Interviewer: The target is arsenate reductase, with this sequence: MSDVTIYHNPRCSKSRETLELLRSRGVEPTVVEYLKTPPGAAELSAILAKLGKAPRDITRAKEAAEAGIAKDLDGVALITALSAHPAAIERPIVVKGDRARVGRPPESVLDLL

The starting minibinder is: DNELLADVEMHADDFIEDEQKANGGAPLREFDREDLFRRLRESFMAFIISFYEELVAEGEMSAEEARRIIERAYLSFSDMFERYIRKNQ

Co-folded model of the target and the binder:
Amino acid sequence: MSDVTIYHNPRCSKSRETLELLRSRGVEPTVVEYLKTPPGAAELSAILAKLGKAPRDITRAKEAAEAGIAKDLDGVALITALSAHPAAIERPIVVKGDRARVGRPPESVLDLL
Amino acid sequence: DNELLADVEMHADDFIEDEQKANGGAPLREFDREDLFRRLRESFMAFIISFYEELVAEGEMSAEEARRIIERAYLSFSDMFERYIRKNQ
Repeated sequence: MSDVTIYHNPRCSKSRETLELLRSRGVEPTVVEYLKTPPGAAELSAILAKLGKAPRDITRAKEAAEAGIAKDLDGVALITALSAHPAAIERPIVVKGDRARVGRPPESVLDLL
Repeated sequence: DNELLADVEMHADDFIEDEQKANGGAPLREFDREDLFRRLRESFMAFIISFYEELVAEGEMSAEEARRIIERAYLSFSDMFERYIRKNQ
């Protein structure tokens, strides 16, 4: 049993590569398709704390602009906006215990293992 | 269709970002167009085949429907690529 979770977009090559990499190392993560079941603001805040990142660091600029998210939005307001517009969340995010990594490049998640 | 165009756009954005990082941040127009086309097509088709074959294996889509979409993706890739280049140049 694995305590690893991946926030996954199956239509994203980096996300698919990251999931495959984890599986190749014998890890079967819990897969969350965040576009279908978006993490709420509290969950995103917890993920950001585990990443050691600000919400702007996991914001996809092009998708955020398309969703009308202001470029200068930050803090809790930005976290709330990302939860409401999950397409703007950078992916994949892999969480293990109290640590997390963005799988860009996919190999970055191996640090969690 | 619109879904395939969205798939091409997302895939190309990621692919080209990686290529730019590997080449000192060079802008898109500095890349050899024909080399980019061939490499992007290969990468995109590998992704599309993997994605739709997985849907078939999971019972989410029939094998025939998946084959039609994959074939359409292959046959229309040149047009979708040219649309992408025009939009992002």

Designer: All structures and outcomes here are computed rather than measured, with each effect judged by comparing predicted interfaces.

Interviewer: What does L55M do, in the binder's second helix?

Designer: It makes no appreciable difference in silico. Neither leucine nor methionine keeps a steady contact with the target, and the parent sequence stays.

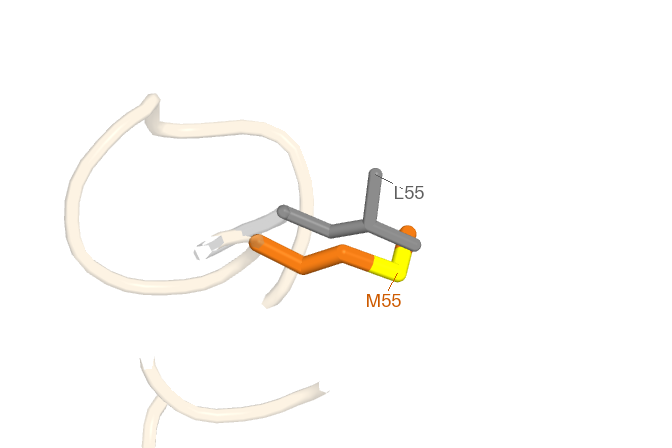
L55M, with no target residue near enough to draw; close-ups show old side chains in gray, new ones in orange and target residues in blue. Only one of the repeated predictions is pictured each time, with dashes for its possible hydrogen bonds; some don't hold up in repeat predictions, and the text doesn't count them.

Interviewer: And R29S, in a binder loop?

Designer: The calculation strongly disfavors it. R29 has no stable target contact, yet with serine the model cannot place the binder confidently. The contacts do not explain this.

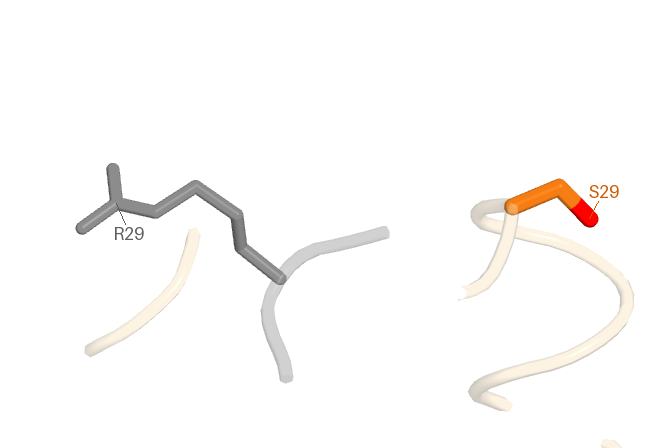
R29S, overlaid on the parent's pose, with no target residue nearby.

Interviewer: What about M10A, D13W, D18W and F47Q together?

Designer: That variant is far less likely to bind, by the model, and has no reliable pose. In the parent, binder M10 rests against target C12, and F47 against target R11 and R16, while binder D13 and D18 form salt bridges with target K62 and K14. Losing both packing and charge pairing may be too much, but no single change can be blamed.

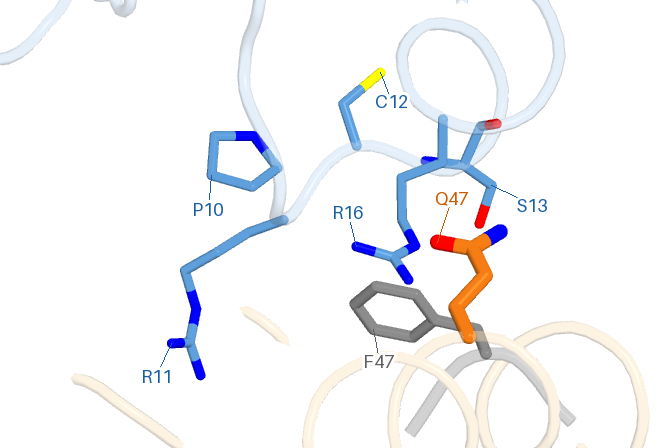
F47Q, overlaid on the parent's pose, near target P10, R11, C12, S13 and R16.

Interviewer: How does the loop change F31L fare?

Designer: It is computed to be neutral. Both hydrophobic side chains lack a lasting target contact, so F31 stays.

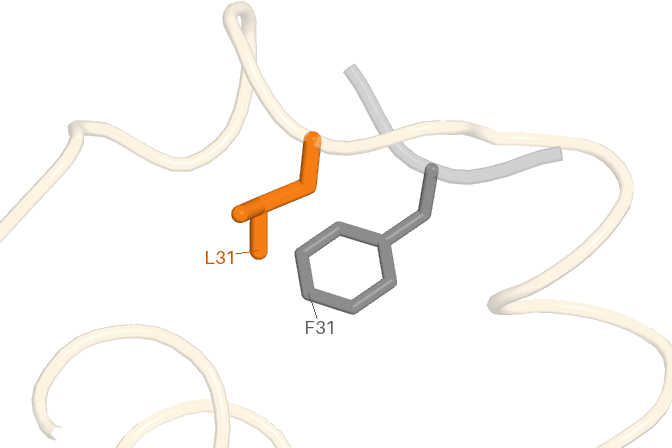
F31L, with no target residue in range.

Interviewer: And Y74D, in the third helix?

Designer: It performs about like the parent in silico. Trading an aromatic ring for an acid is chemically drastic, but neither engages the target, and the change is not kept.

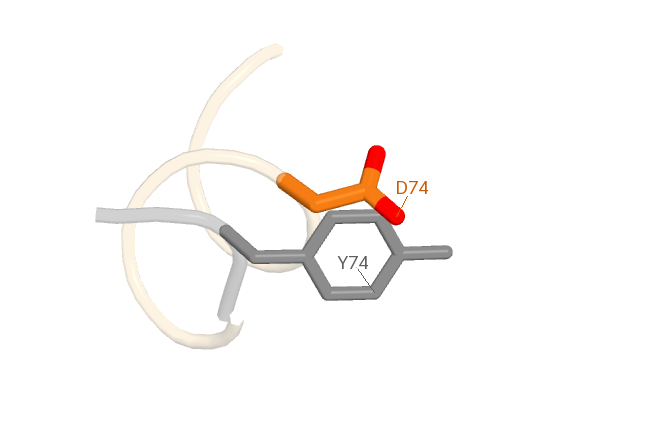
Y74D, with no target residue close enough to show.

Interviewer: What happens with E3Q, D18Q, F51I and E54Q?

Designer: They are computed to be highly unfavorable together, leaving the placement uncertain. In the parent, binder E3 lies against target R11, and F51 covers target P10, R11 and R16. Binder D18 and E54 pair with target K14 and R16. Glutamine cannot form those salt bridges, which may matter, though the lost ring could too.

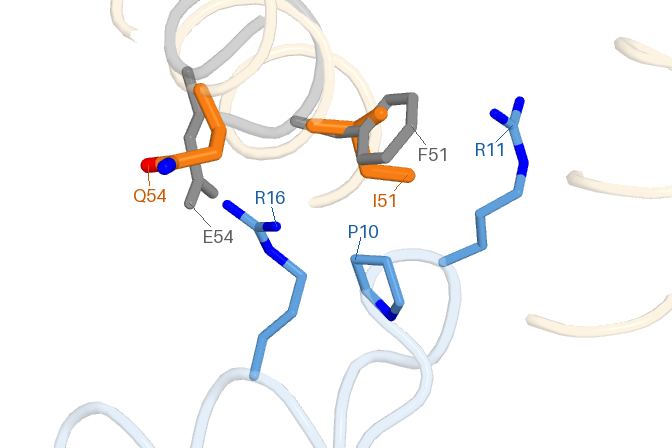
F51I and E54Q, overlaid on the parent's pose, beside target P10, R11 and R16.

Interviewer: Suppose E3Q comes with E9D, D18I and Y52W?

Designer: The variant underperforms badly in silico, and no dependable pose emerges. In the parent, binder E9 pairs with target K62, and Y52 hydrogen-bonds to target R11. Aspartate shortens the reach at 9, tryptophan lacks the hydroxyl at 52, and isoleucine at 18 cannot pair with target K14. Any of these might contribute.

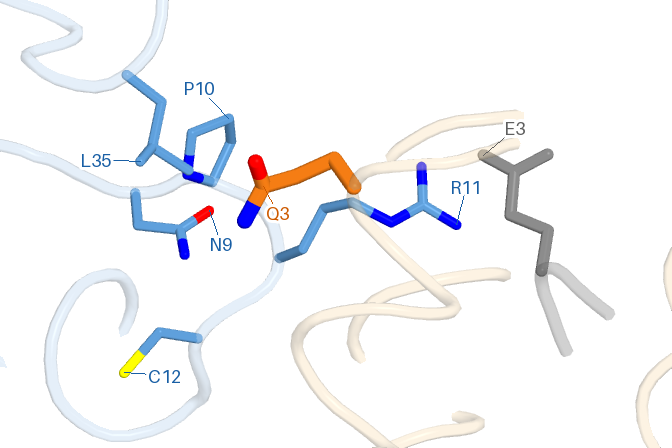
E3Q, overlaid on the parent's pose, near target N9, P10, R11, C12 and L35.

Interviewer: What about E3D, D13N, F51Y and E54A?

Designer: The model finds this variant much less likely to bind and cannot settle on a pose. The changes at 13 and 54 remove acids that pair with target K62 and R16, while those at 3 and 51 alter the packing around target R11. Their effects cannot be separated.

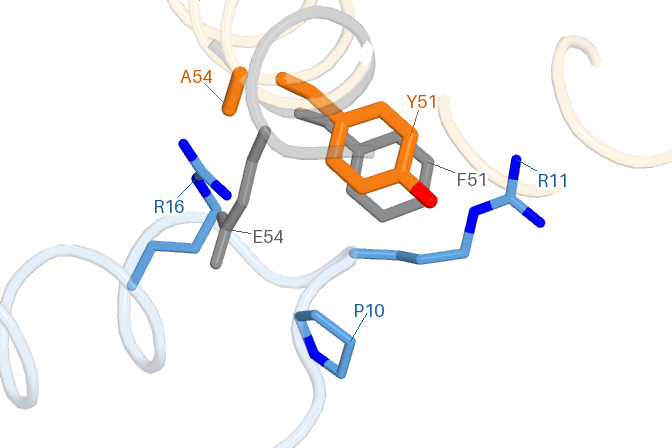
F51Y and E54A beside target P10, R11 and R16.

Interviewer: And D14R alone, in the first helix?

Designer: It is heavily disfavored by the calculation. Binder D14 forms salt bridges with target R91 and R104, and with arginine there the model loses any confident pose. A bulky positive side chain facing those arginines presumably turns attraction into repulsion.

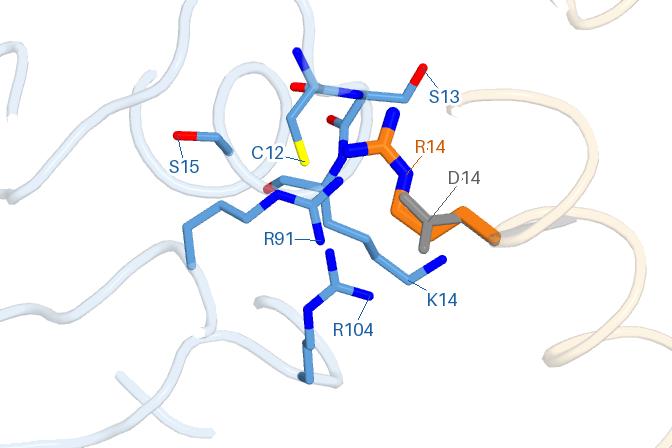
D14R, overlaid on the parent's pose, among target C12, S13, K14, S15, R91 and R104.

Interviewer: How do E3T, D7E, F47T and E54V fare?

Designer: They greatly underperform in silico, with no trustworthy placement. Binder E3, D7 and F47 all meet target R11 in the parent, D7 through a salt bridge. Reshaping that surrounding while removing the acid at 54, which faces target R16, plausibly unsettles both arginines.

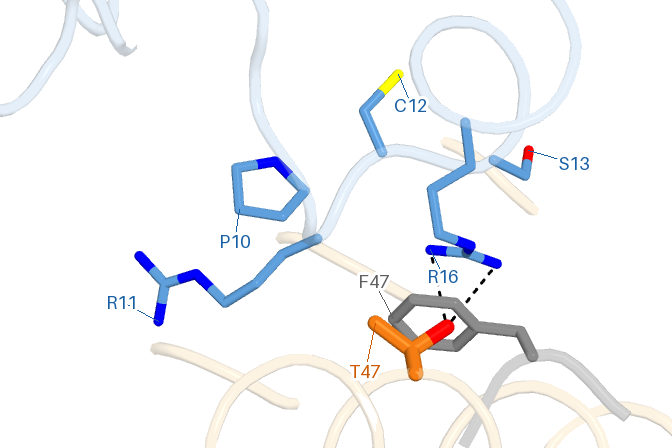
F47T near target P10, R11, C12, S13 and R16.

Interviewer: What of E3I, D13E, D18L and F47I?

Designer: This set is computed to be very unfavorable, and its pose is uncertain. Position 13 stays acidic, but leucine at 18 gives up the salt bridge to target K14, and isoleucines replace side chains that lie against target R11. Every variant so far that alters D18 does poorly, though always alongside other changes. The starting design remains the parent.

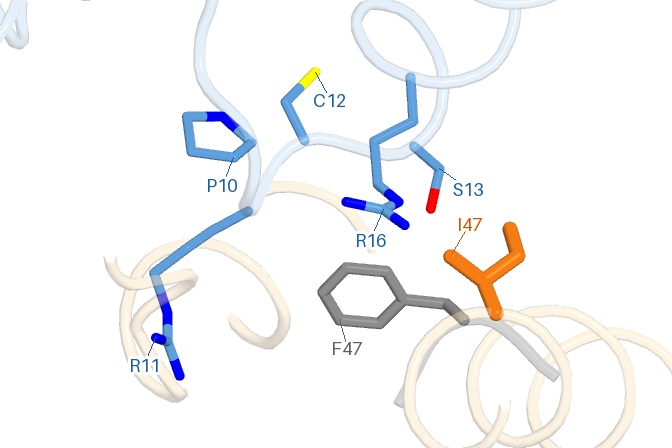
F47I, overlaid on the parent's pose, near target P10, R11, C12, S13 and R16.

Interviewer: And E3Q, F51L, E54D and S62T?

Designer: This variant outperforms the parent in silico and becomes the new parent sequence. Binder Q3 still lies against target R11. L51 keeps the packing with target R11 and R16 but no longer reaches P10, and D54 preserves the salt bridge to R16. Binder loop position 62 has no steady contact either way.

Unlike the earlier replacements at 54, aspartate retains the charge, which may help the pose survive. The contacts do not explain the gain, however, and no one change can take credit.

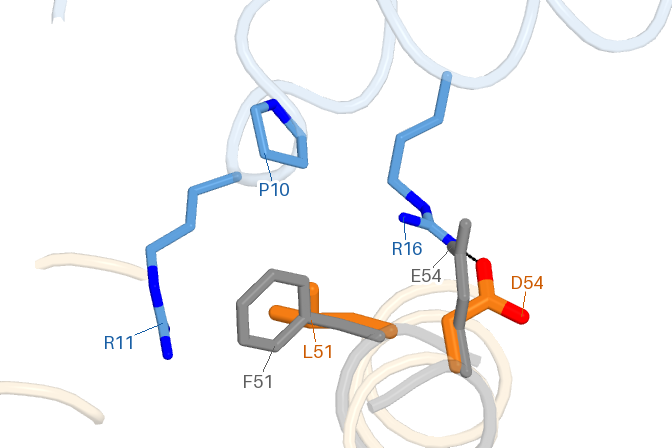
F51L and E54D beside target P10, R11 and R16.

Interviewer: What does N2A do to that parent?

Designer: The calculation is indifferent to it. At the start of the first helix, neither asparagine nor alanine holds on to the target, so N2 stays.

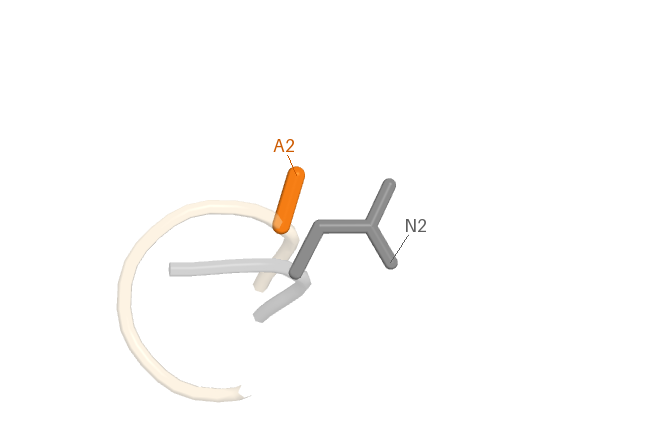
N2A, with no target residue nearby.

Interviewer: How about F47D, in the second helix?

Designer: It is less likely to bind, by the model, and is dropped. In this parent, binder F47 lies against target R11, S13 and R16. Aspartate keeps the S13 contact and forms a salt bridge with R16, but lets go of R11. Binder N88 gains a hydrogen bond to target K62, while binder H11 loses its bond to target S13 and binder S50 loses its bonds to R16. The new charge may draw R16 away from S50, costing more than it brings.

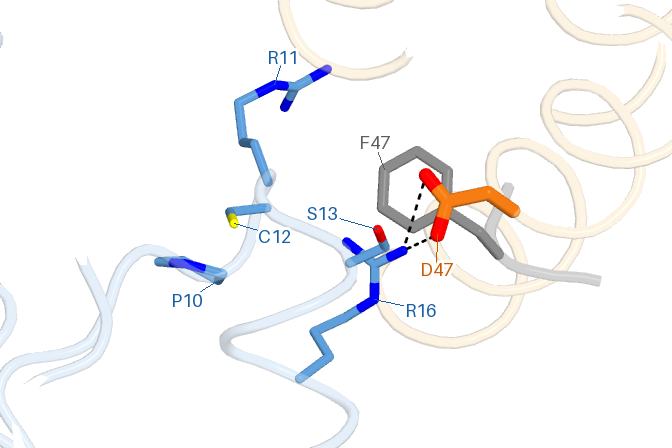
F47D near target P10, R11, C12, S13 and R16.

Interviewer: And F47N?

Designer: The calculation favors it, and it is carried forward as the parent sequence. Binder N47 touches target S13 and hydrogen-bonds to the backbone of target R11, while binder M10 gains packing against R11. In exchange, positions 47 and 51 no longer lie against target R16, binder H11 loses its bond to S13, and binder E9 sits near the like-charged target E66.

Asparagine is about the size of aspartate, but its neutral amide can donate a hydrogen bond. That backbone bond, with binder S50 still holding R16, probably explains the difference. Glutamine also has an amide, but F47Q appears only with other changes, so it offers no clean comparison.

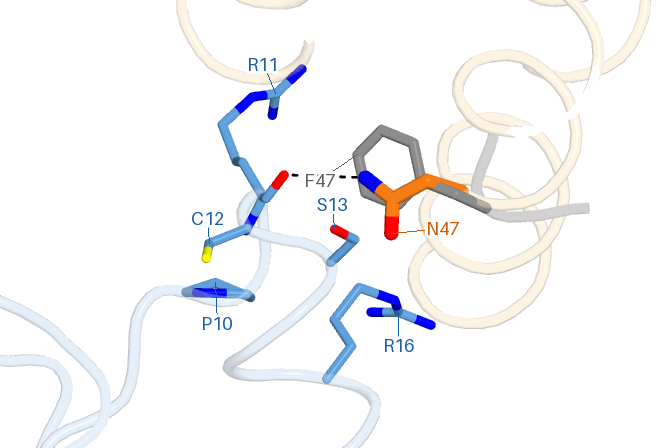
F47N near target P10, R11, C12, S13 and R16.

Interviewer: What about S50D, further along that helix?

Designer: It comes out about level in silico, so serine stays. The backbone hydrogen bond to target R16 persists, and the side-chain hydrogen bond becomes a salt bridge. With binder D54 already pairing with R16, another acid may add little.

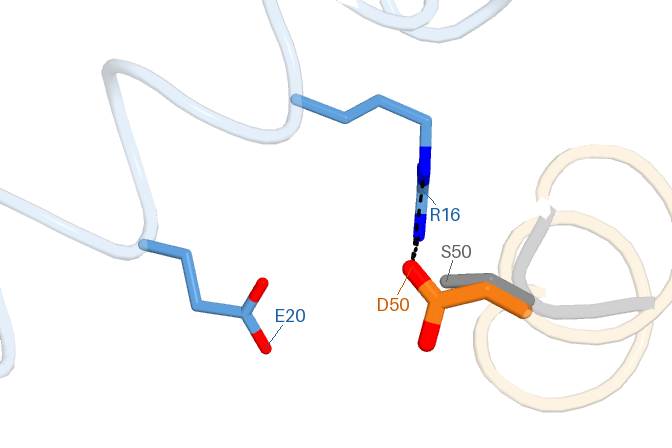
S50D beside target R16 and E20.

Interviewer: And L51M?

Designer: It is neither favored nor disfavored, and leucine stays. Binder L51 rests on target R11, and the longer methionine also reaches R16, without a computed benefit.

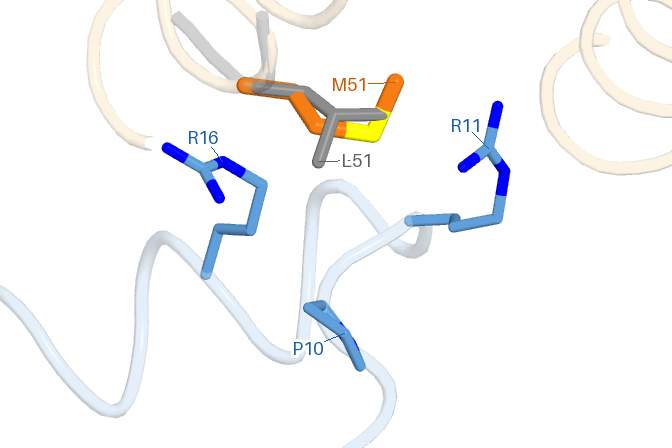
L51M beside target P10, R11 and R16.

Interviewer: Which design comes out best overall?

Designer: The one carrying E3Q, F47N, F51L, E54D and S62T. It far outperforms the starting design in silico, and its predicted interface is confident. Its sequence is: DNQLLADVEMHADDFIEDEQKANGGAPLREFDREDLFRRLRESFMANIISLYEDLVAEGEMTAEEARRIIERAYLSFSDMFERYIRKNQ

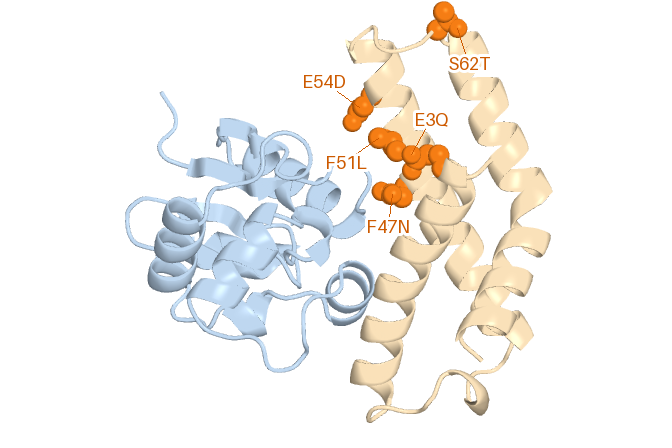
The final complex, with the target pale blue, the binder pale orange and side chains that differ from the start as orange spheres.

Interviewer: What does this target want from a binder?

Designer: The predictions favor acids facing its positive side chains. Binder D14, against target R91 and R104, has the most direct support. Binder D7 pairs with target R11, E9 and D13 with K62, D18 with K14, and D54 with R16, though these positions vary only in combinations.

Around target R11, the model favors packing from binder Q3, M10 and a hydrophobic leucine or methionine at 51, plus a hydrogen bond from Y52. At 47 it prefers a small neutral amide that reaches the R11 backbone. At 50, serine or aspartate serves to hold target R16.

The predictions argue against arginine at binder position 14, aspartate at 47, and stripping interface acids while reshaping the packing. They also favor keeping binder R29, despite its lack of contacts. An added salt bridge is not automatically a predicted gain, so check which hydrogen bonds it displaces.